# Mutating an antibody Fv against a bacterial SH3 domain-containing protein

The target is a bacterial SH3 domain-containing protein: METKSYLVVQAHTSAYPEPITFEKGAPLVIGEKYEGPEDWDDWFFCDTPGQRGGWVPAQLIEVINGTNARARDDYTAKELNVREGDALLGLKILNGWCWCSNPDSSESGWVPLANLRETCP

The starting Fv, with heavy (HC) and light (LC) chains each numbered sequentially: VH: EVQLVESGGGLVQPGGSLRLSCAASGFLVEYHIMHWVRQAPGKGLEWVASIDAFEDDISYADSVKGRFTISADTSKNTAYLQMNSLRAEDTAVYYCAREAPNSGRSPLNKHLLNYWGQGTLVTVSS VL: DIQMTQSPSSLSASVGDRVTITCRASQSIDDELAWYQQKPGKAPKLLIYSATTLDSGVPSRFSGSRSGTDFTLTISSLQPEDFATYYCQQYYSNSWTFGQGTKVEIK

A model of the two together, with the target as the first chain:
């Protein structure tokens, strides 16, 4: 687990008012594959009981049969609101997104890796 | 894979009743907005009803208000259209459709119907 | 309700022709217009949304445009598989309306 420092070079505003969030083992129903213009290869829209669905990385989906699956790990689609010039700590990269924390606000969430530039240690 | 399969259409006399079913796979109907859209023979498309079971929000076209009831059964992952007091003008192929989910990455108005069933024919005739 | 007036009601064209279908809204609907293709015996298929954006997998010969409340679907070079009826739909308001449809016949 390697923490890296980033500078936000392009602002990002969360698109999810209620991001899909689940724990390892949660039941998932696999829907459509993401086919948008972004670099989102290997994402599927999933439903899980108790909340509206959202986009889930394929790496987290354990297919049982057909459209029935379960979560391989805990996950949240929560995105972090950031402005150009913000300094962030990046903890994990998945499918072109970085799980970041903002030390000034104590908030964490996903930020597109393309909106970030790694800073020298 | 998202799939929608309608059933329950058939021939019915004016004043009769019929219940249409829309069985879904690849998503949970409780957490999506479901629609019925109909098409009279040789005519265009007409929206009929919608249900958002999660927000408990139901809407009907004026032409069917008071006669049709949309519902969802979460245990069967199925949406329904109960049609009462049927008229000849209700003769149509009835489609169910799923509204595109609000992923937060699309425009504010998300009334796109991007998944449709095959349709089921309802004929109202003496 | 917002009325969607679609024209022509039908047209005949040869393979390779440029085909244009128009749809006029009775009031401003911004860009919130979709185009659907429907083949006989099949459900409608979304082609274009937001007036100009092609849905995933739609051939590039299809295009949409807007001028005020006038919207146009263009097929730049008609193919045999484009034989279908085309519908516009406004989704600006909660009172959903479709155009009457345009049947495109080969020849």
């Amino acid at each position: 687990m390697e923490t890296k420092s980033y500078l936000v070079v392009q602002a990002h505003t969360s698109a999810y008012p209620e991001p899909i969030t689940f724990e390892k083992g949660a039941p998932l129903v696999i829907g459509e594959k993401y086919e948008g213009p972004e670099d989102w290869d290997d994402w599927f829209f999933c439903d899980t009981p108790g909340q509206r669905g959202g986009w889930v990385p394929a790496q987290l989906i354990e297919v049982i049969n057909g459209t029935n699956a379960r979560a391989r790990d805990d996950y949240t689609a929560k995105e972090l609101n950031v402005r150009e010039g913000d300094a962030l700590l990046g903890l994990k990269i998945l499918n072109g997104w970085c799980w970041c924390s903002n030390p000034d606000s104590s908030e964490s969430g996903w930020v597109p890796l393309a909106n970030l530039r790694e800073t020298c240690p | 894979e998202v799939q929608l399969v309608e059933s329950g259409g058939g021939l019915v006399q004016p004043g009769g009743s019929l219940r249409l079913s829309c069985a879904a796979s690849g998503f949970l109907v409780e957490y999506h907005i479901m629609h019925w859209v109909r098409q009279a023979p040789g005519k265009g498309l007409e929206w009929v009803a919608s249900i958002d079971a999660f927000e408990d929000d139901i809407s009907y076209a004026d032409s069917v208000k008071g006669r049709f009831t949309i519902s969802a059964d979460t245990s069967k992952n199925t949406a329904y259209l109960q049609m009462n007091s049927l008229r000849a003008e209700d003769t149509a192929v009835y489609y169910c459709a799923r509204e595109a989910p609000n992923s937060g990455r699309s425009p504010l108005n998300k009334h796109l119907l991007n998944y449709w069933g095959q349709g089921t024919l309802v004929t109202v005739s003496s | 309700d917002i009325q969607m007036t679609q024209s022509p009601s039908s047209l005949s064209a040869s393979v390779g022709d440029r085909v244009t279908i128009t749809c006029r809204a009775s009031q401003s609907i911004d860009d919130e217009l979709a185009w659907y293709q429907q083949k006989p015996g099949k459900a409608p298929k979304l082609l274009i949304y937001s007036a100009t954006t092609l849905d995933s997998g739609v051939p590039s010969r299809f295009s949409g445009s807007r001028s005020g409340t006038d919207f146009t679907l263009t097929i730049s070079s008609l193919q045999p598989e484009d034989f279908a009826t085309y519908y516009c739909q406004q989704y600006y308001s909660n009172s959903w309306t479709f155009g009457q449809g345009t049947k495109v016949e080969i020849k």

All structures and binding effects described here are computed predictions, and none has been measured.

## Candidate 1

The first mutation is HC Asn102 to Tyr, at a CDR-H3 position with no consistent target contact. The modelled interface is essentially unchanged, so the starting design remains the running best. The tyrosine rests against target Pro17 and hydrogen-bonds to the Ala15 backbone, but these additions apparently count for little.

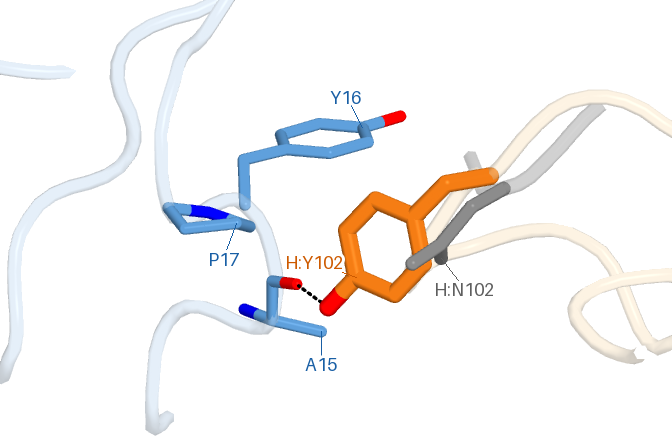
HC Asn102 (gray) to Tyr (orange), with target Ala15, Tyr16 and Pro17 in blue. Each close-up shows one of several predicted models, with close polar atoms joined by dashes; the text counts only contacts that most of the models share.

## Candidate 2

HC Phe27 to Arg changes a CDR-H1 residue that only grazes target Val29 and Asp47. The modelled interface deteriorates sharply, and Phe27 stays. No reliable pose emerges. Since the ring contributes so little direct contact, it may instead support the loop's shape, which a charged side chain would do poorly.

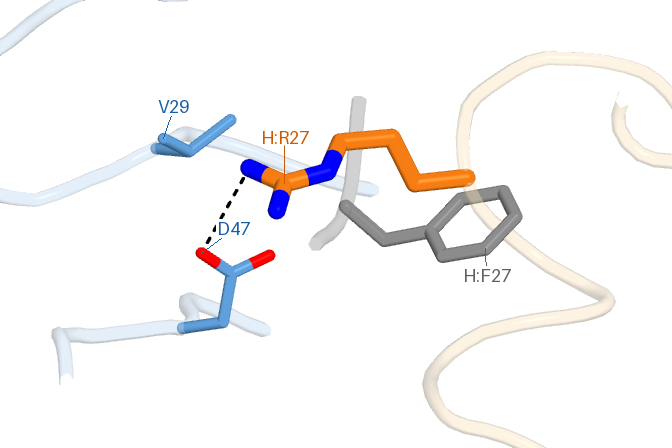
HC Phe27 to Arg, with target Val29 and Asp47.

## Candidate 3

This candidate combines HC Gly26 to Ala, Phe27 to Tyr, Leu28 to Phe and, in CDR-H2, Phe54 to Tyr. The first two positions brush the target around Val29. Leu28 sits against target Val29, Asp47 and Pro49, with a backbone hydrogen bond to Asp47, while Phe54 lies against target Arg52.

The result is a large deterioration of the modelled interface, and the set is dropped. The old contacts survive and HC Phe28 even reaches target Thr48, so contacts do not explain the loss. Extra bulk may strain CDR-H1, but no single mutation can be blamed.

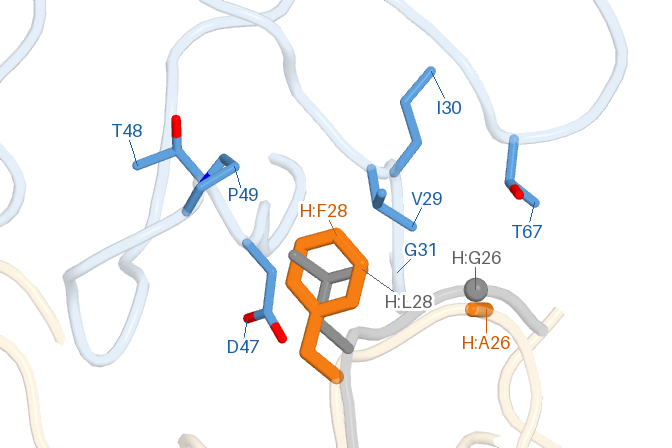
HC Leu28 to Phe and Gly26 to Ala, with target Val29, Ile30, Gly31, Asp47, Thr48, Pro49 and Thr67.

## Candidate 4

At the end of CDR-H3, HC Tyr115 to His replaces a ring that leans on target Glu32. The modelled interface holds about level, and the tyrosine is retained. The smaller histidine only skims Glu32, which suggests that close packing here is dispensable.

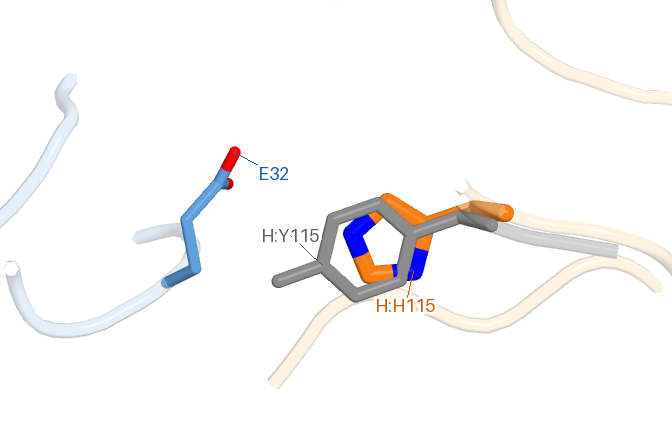
HC Tyr115 to His, beside target Glu32.

## Candidate 5

HC Ser103 to Ala removes the hydroxyl from a CDR-H3 residue in light contact with target Tyr16 and Trp55. This makes no appreciable difference to the modelled interface and is not carried forward. Alanine meets target Phe45, while HC Phe54 gains contact with target Gln51 and HC Ser106 with target Trp55. The hydroxyl seems unnecessary, yet the added packing brings no evident benefit.

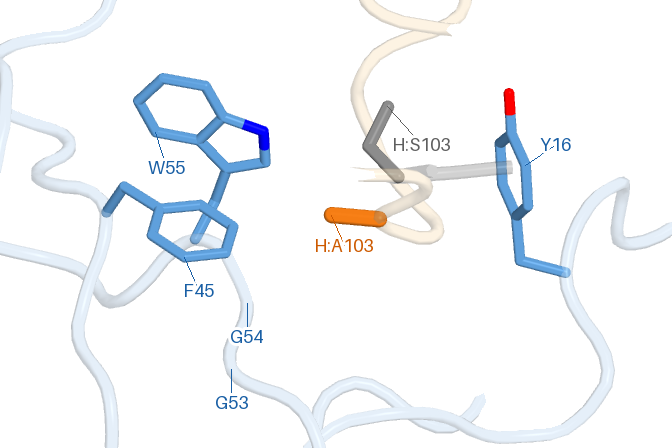
HC Ser103 to Ala, with target Tyr16, Phe45, Gly53, Gly54 and Trp55.

## Candidate 6

Next comes HC Arg105 to Tyr in CDR-H3. The arginine lies against target Trp40 and Trp97 and forms a salt bridge with Glu79. The modelled interface neither improves nor deteriorates noticeably, leaving the running best as it is.

Tyrosine loses the salt bridge, keeps both tryptophans and adds target Glu38, while HC Ser103 settles against target Trp55. Packing in this aromatic patch can probably compensate for the charge pair.

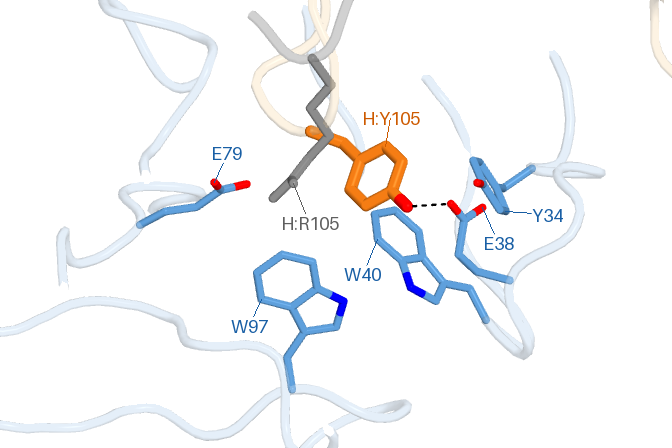
HC Arg105 to Tyr, with the old binder overlaid on the new pose, near target Tyr34, Glu38, Trp40, Glu79 and Trp97.

## Candidate 7

HC Tyr31 to Ile, His32 to Arg, Phe54 to Glu and Arg105 to Asp arrive together. Tyr31 covers target Pro49, Gly50 and Gln51, hydrogen-bonding to the Gly50 backbone and, through its own backbone, to target Arg52. His32 contacts target Phe45 and hydrogen-bonds to Asp47. Phe54 meets target Arg52, and Arg105 engages target Trp40, Trp97 and Glu79.

The modelled interface deteriorates severely, and all four are discarded. There is no dependable pose to inspect. An aspartate near target Glu79 and the loss of CDR-H1 hydrogen bonds are plausible liabilities, though their effects cannot be separated.

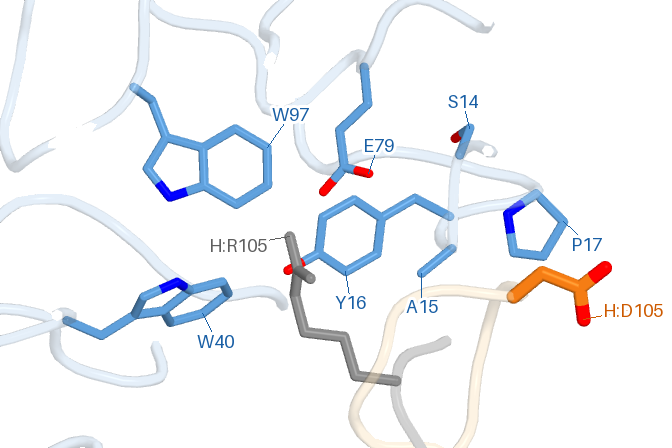
HC Arg105 to Asp, with the variant overlaid on the earlier pose, near target Ser14, Ala15, Tyr16, Pro17, Trp40, Glu79 and Trp97.

## Candidate 8

In CDR-H2, HC Glu55 to Tyr replaces a salt-bridge partner of target Arg52. A steep deterioration of the modelled interface follows, so the starting design is still the running best. The variant cannot be placed with confidence. Target Arg52 pairs with both HC Asp52 and Glu55, and a neutral ring probably cannot stand in for the second carboxylate.

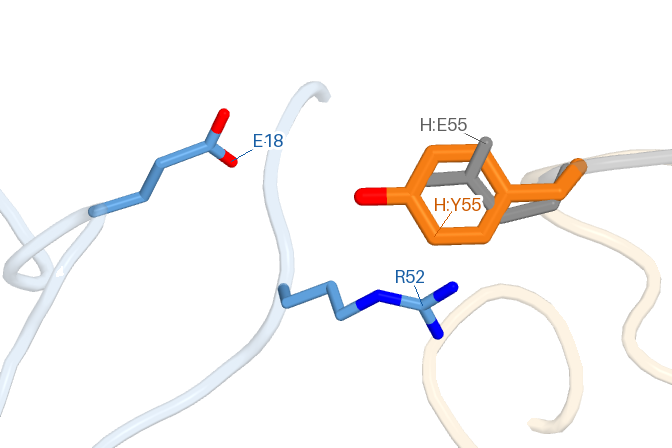
HC Glu55 to Tyr, with the variant overlaid on the earlier pose, near target Glu18 and Arg52.

## Candidate 9

Here the mutations are HC Phe54 to Tyr, Gly104 to Ser, Arg105 to Leu and Pro107 to Glu. Phe54 rests on target Arg52, Gly104 grazes target Ala15 and Tyr16, and Arg105 engages target Trp40, Trp97 and Glu79. Pro107 has no regular partner. The modelled interface improves, and this becomes the running best.

HC Leu105 nestles among target Tyr34, Trp40, Trp43, Trp55 and Trp97. HC Ser104 contacts target Tyr16 and hydrogen-bonds to Glu79. HC Tyr54 meets target Gln51 and Arg52, while HC Glu107 finds no lasting contact. Plausibly, leucine suits the aromatic cluster while serine takes over the arginine's polar role, but the gain belongs to the whole set.

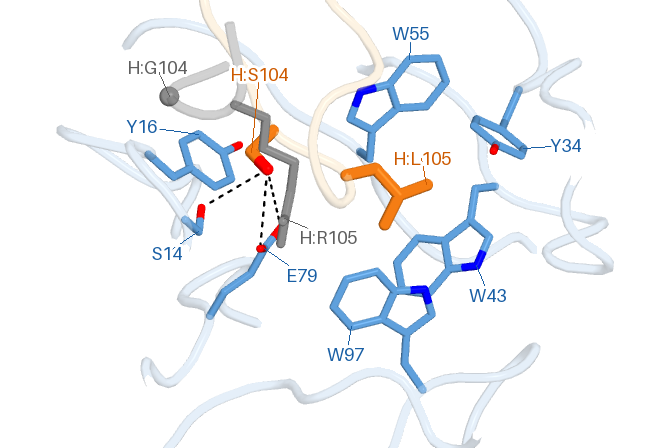
HC Arg105 to Leu and Gly104 to Ser, with the old binder overlaid on the new pose, near target Ser14, Tyr16, Tyr34, Trp43, Trp55, Glu79 and Trp97.

## Candidate 10

HC Ser103 to Gly removes a side chain that now skims target Tyr16, Phe45 and Trp55. With glycine the modelled interface improves, and the mutation is carried forward.

The light contacts extend to target Gly53 and Gly54, and HC Asn102 comes to rest on target Tyr16. Alanine made no difference here, albeit in the earlier loop, so glycine's small size or backbone freedom may let CDR-H3 fit more closely.

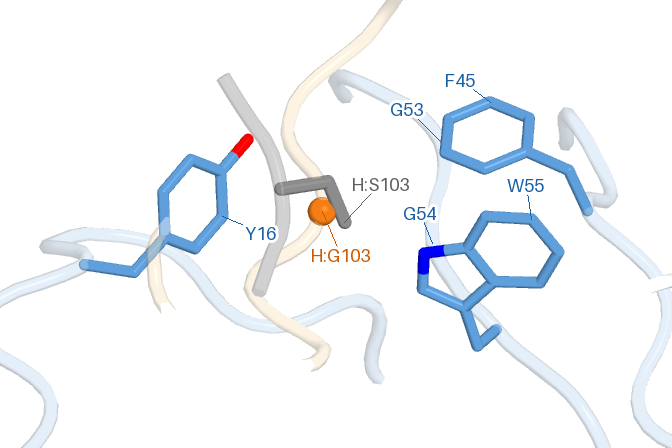
HC Ser103 to Gly, with target Tyr16, Phe45, Gly53, Gly54 and Trp55.

## Candidate 11

HC Asp52 to Trp changes the other carboxylate paired with target Arg52. The modelled interface deteriorates greatly, and the aspartate stays.

Tryptophan lies against the arginine, but the salt bridge is gone, as are the arginine's contact with HC Tyr54 and its hydrogen bond to the HC Tyr31 backbone. HC Pro101 gains contact with target Glu32, and the HC Asn102 backbone bonds to target Tyr16, without making up the loss. The small acid probably both complements the arginine's charge and positions it for its other partners.

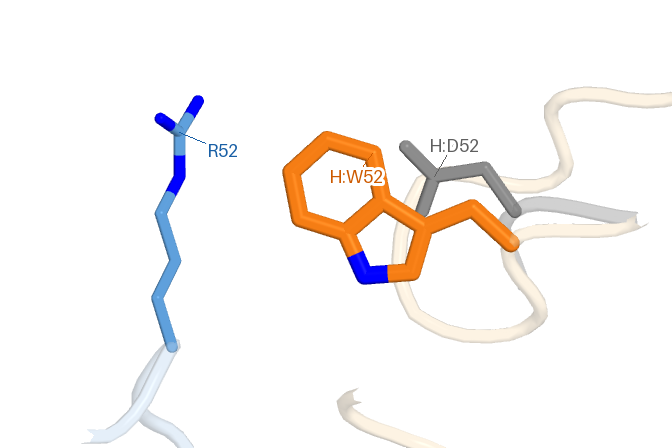
HC Asp52 to Trp, beside target Arg52.

## Candidate 12

This set comprises HC Leu28 to Val, Asp52 to Ser, Ser106 to Phe and Asn114 to Gly. Leu28 sits on target Val29, Asp47 and Pro49, and Asp52 pairs with target Arg52. Ser106 and Asn114 lightly touch target Trp40 and Glu32, respectively.

Together they make the modelled interface deteriorate heavily, and none is kept. No trustworthy pose is available. Losing the HC Asp52 charge would fit the previous result, although the other mutations may also contribute.

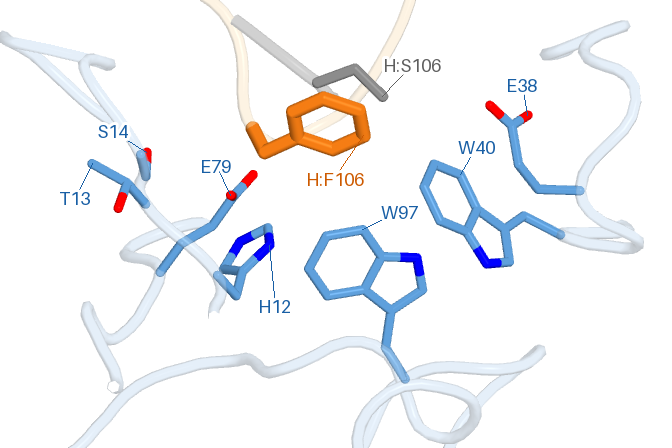
HC Ser106 to Phe, with target His12, Thr13, Ser14, Glu38, Trp40, Glu79 and Trp97.

## Candidate 13

HC Leu113 to Arg alters a CDR-H3 residue with no persistent target contact. The modelled interface improves, giving a new running best.

The arginine has no steady target partner either, but contacts shift elsewhere. HC Ser104 gains packing with target Pro19 and a backbone-to-backbone hydrogen bond with Trp55, while losing a bond to Ser14. HC Asn102 trades packing against target Tyr16 for a backbone hydrogen bond to it, and HC His32 loses its packing with target Phe45. The benefit is presumably indirect, through the conformation of CDR-H3.

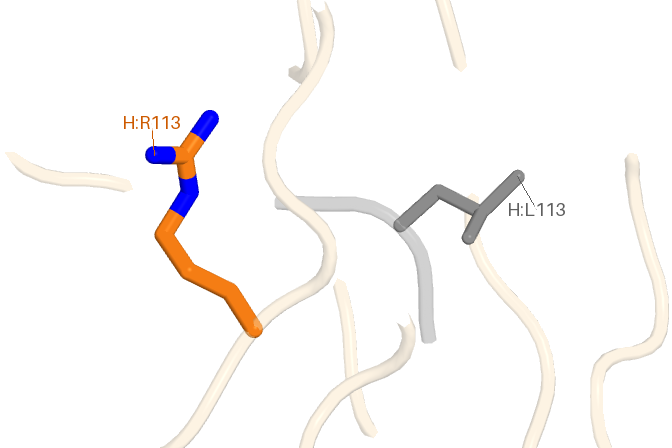
HC Leu113 to Arg, with the old binder overlaid on the new pose and no target residue near enough to draw.

## Candidate 14

HC Leu108 to Trp enlarges a CDR-H3 side chain surrounded by target Tyr34, Trp40, Trp43, Trp55 and Trp97. The modelled interface deteriorates, so leucine is retained.

The indole hydrogen-bonds to target Glu79 but loses Trp43. Also lost are the HC Asn102 hydrogen bond to target Tyr16 and those from HC Ser104 to the backbone of target Trp55 and Ala77. The larger ring likely pushes the loop out of register.

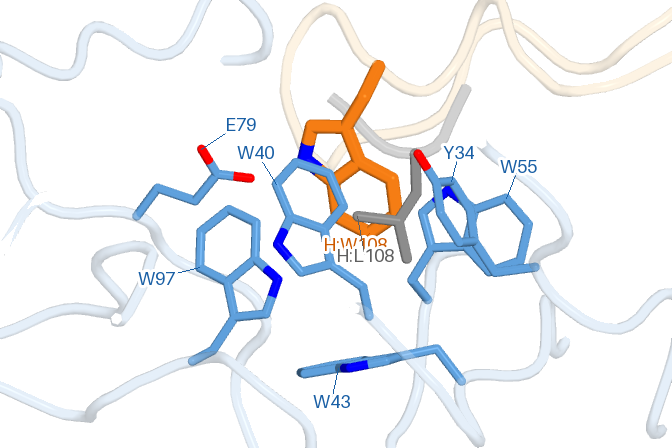
HC Leu108 to Trp, with target Tyr34, Trp40, Trp43, Trp55, Glu79 and Trp97.

## The final design and what the target favors

Candidate 13 is the overall best, with a confidently modelled interface that improves greatly on the start. It carries HC Phe54 to Tyr, Ser103 to Gly, Gly104 to Ser, Arg105 to Leu, Pro107 to Glu and Leu113 to Arg, with LC unchanged.

Its sequence is: VH: EVQLVESGGGLVQPGGSLRLSCAASGFLVEYHIMHWVRQAPGKGLEWVASIDAYEDDISYADSVKGRFTISADTSKNTAYLQMNSLRAEDTAVYYCAREAPNGSLSELNKHLRNYWGQGTLVTVSS VL: DIQMTQSPSSLSASVGDRVTITCRASQSIDDELAWYQQKPGKAPKLLIYSATTLDSGVPSRFSGSRSGTDFTLTISSLQPEDFATYYCQQYYSNSWTFGQGTKVEIK

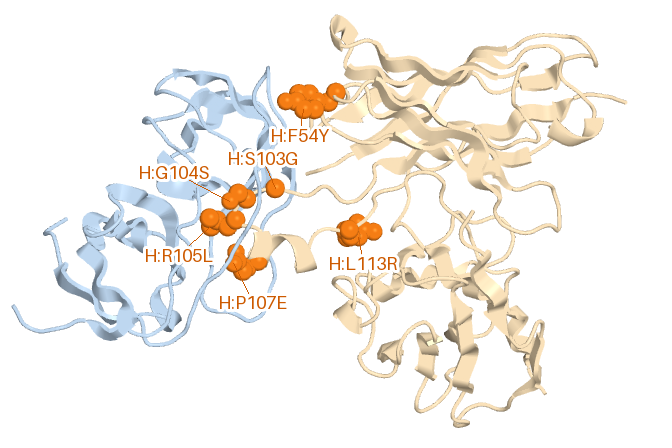
The final complex, with the target pale blue, the binder pale orange and the mutated side chains as orange spheres.

The predictions favor an interface carried by HC. In CDR-H3, they favor leucines at 105 and 108 against the target's tryptophan cluster, with small hydrogen-bonding residues, Ser104 and Ser106, serving target Glu79. HC Gly103 and Arg113 appear to help through loop shape, while HC Arg98 and Lys110 pair with target Glu32 and Glu38.

In CDR-H2, the predictions favor acids at both 52 and 55 around target Arg52, with an aromatic ring at HC position 54. In CDR-H1, they favor keeping Phe27, Leu28, Tyr31 and His32 as the loop runs along target Val29 and the stretch from Asp47 to Arg52.

They argue against removing either CDR-H2 acid, putting arginine at HC position 27 or enlarging HC Leu108 to tryptophan. Extra contacts alone are a poor guide to predicted binding, and seem most useful when the surrounding salt bridges and backbone hydrogen bonds are preserved or replaced.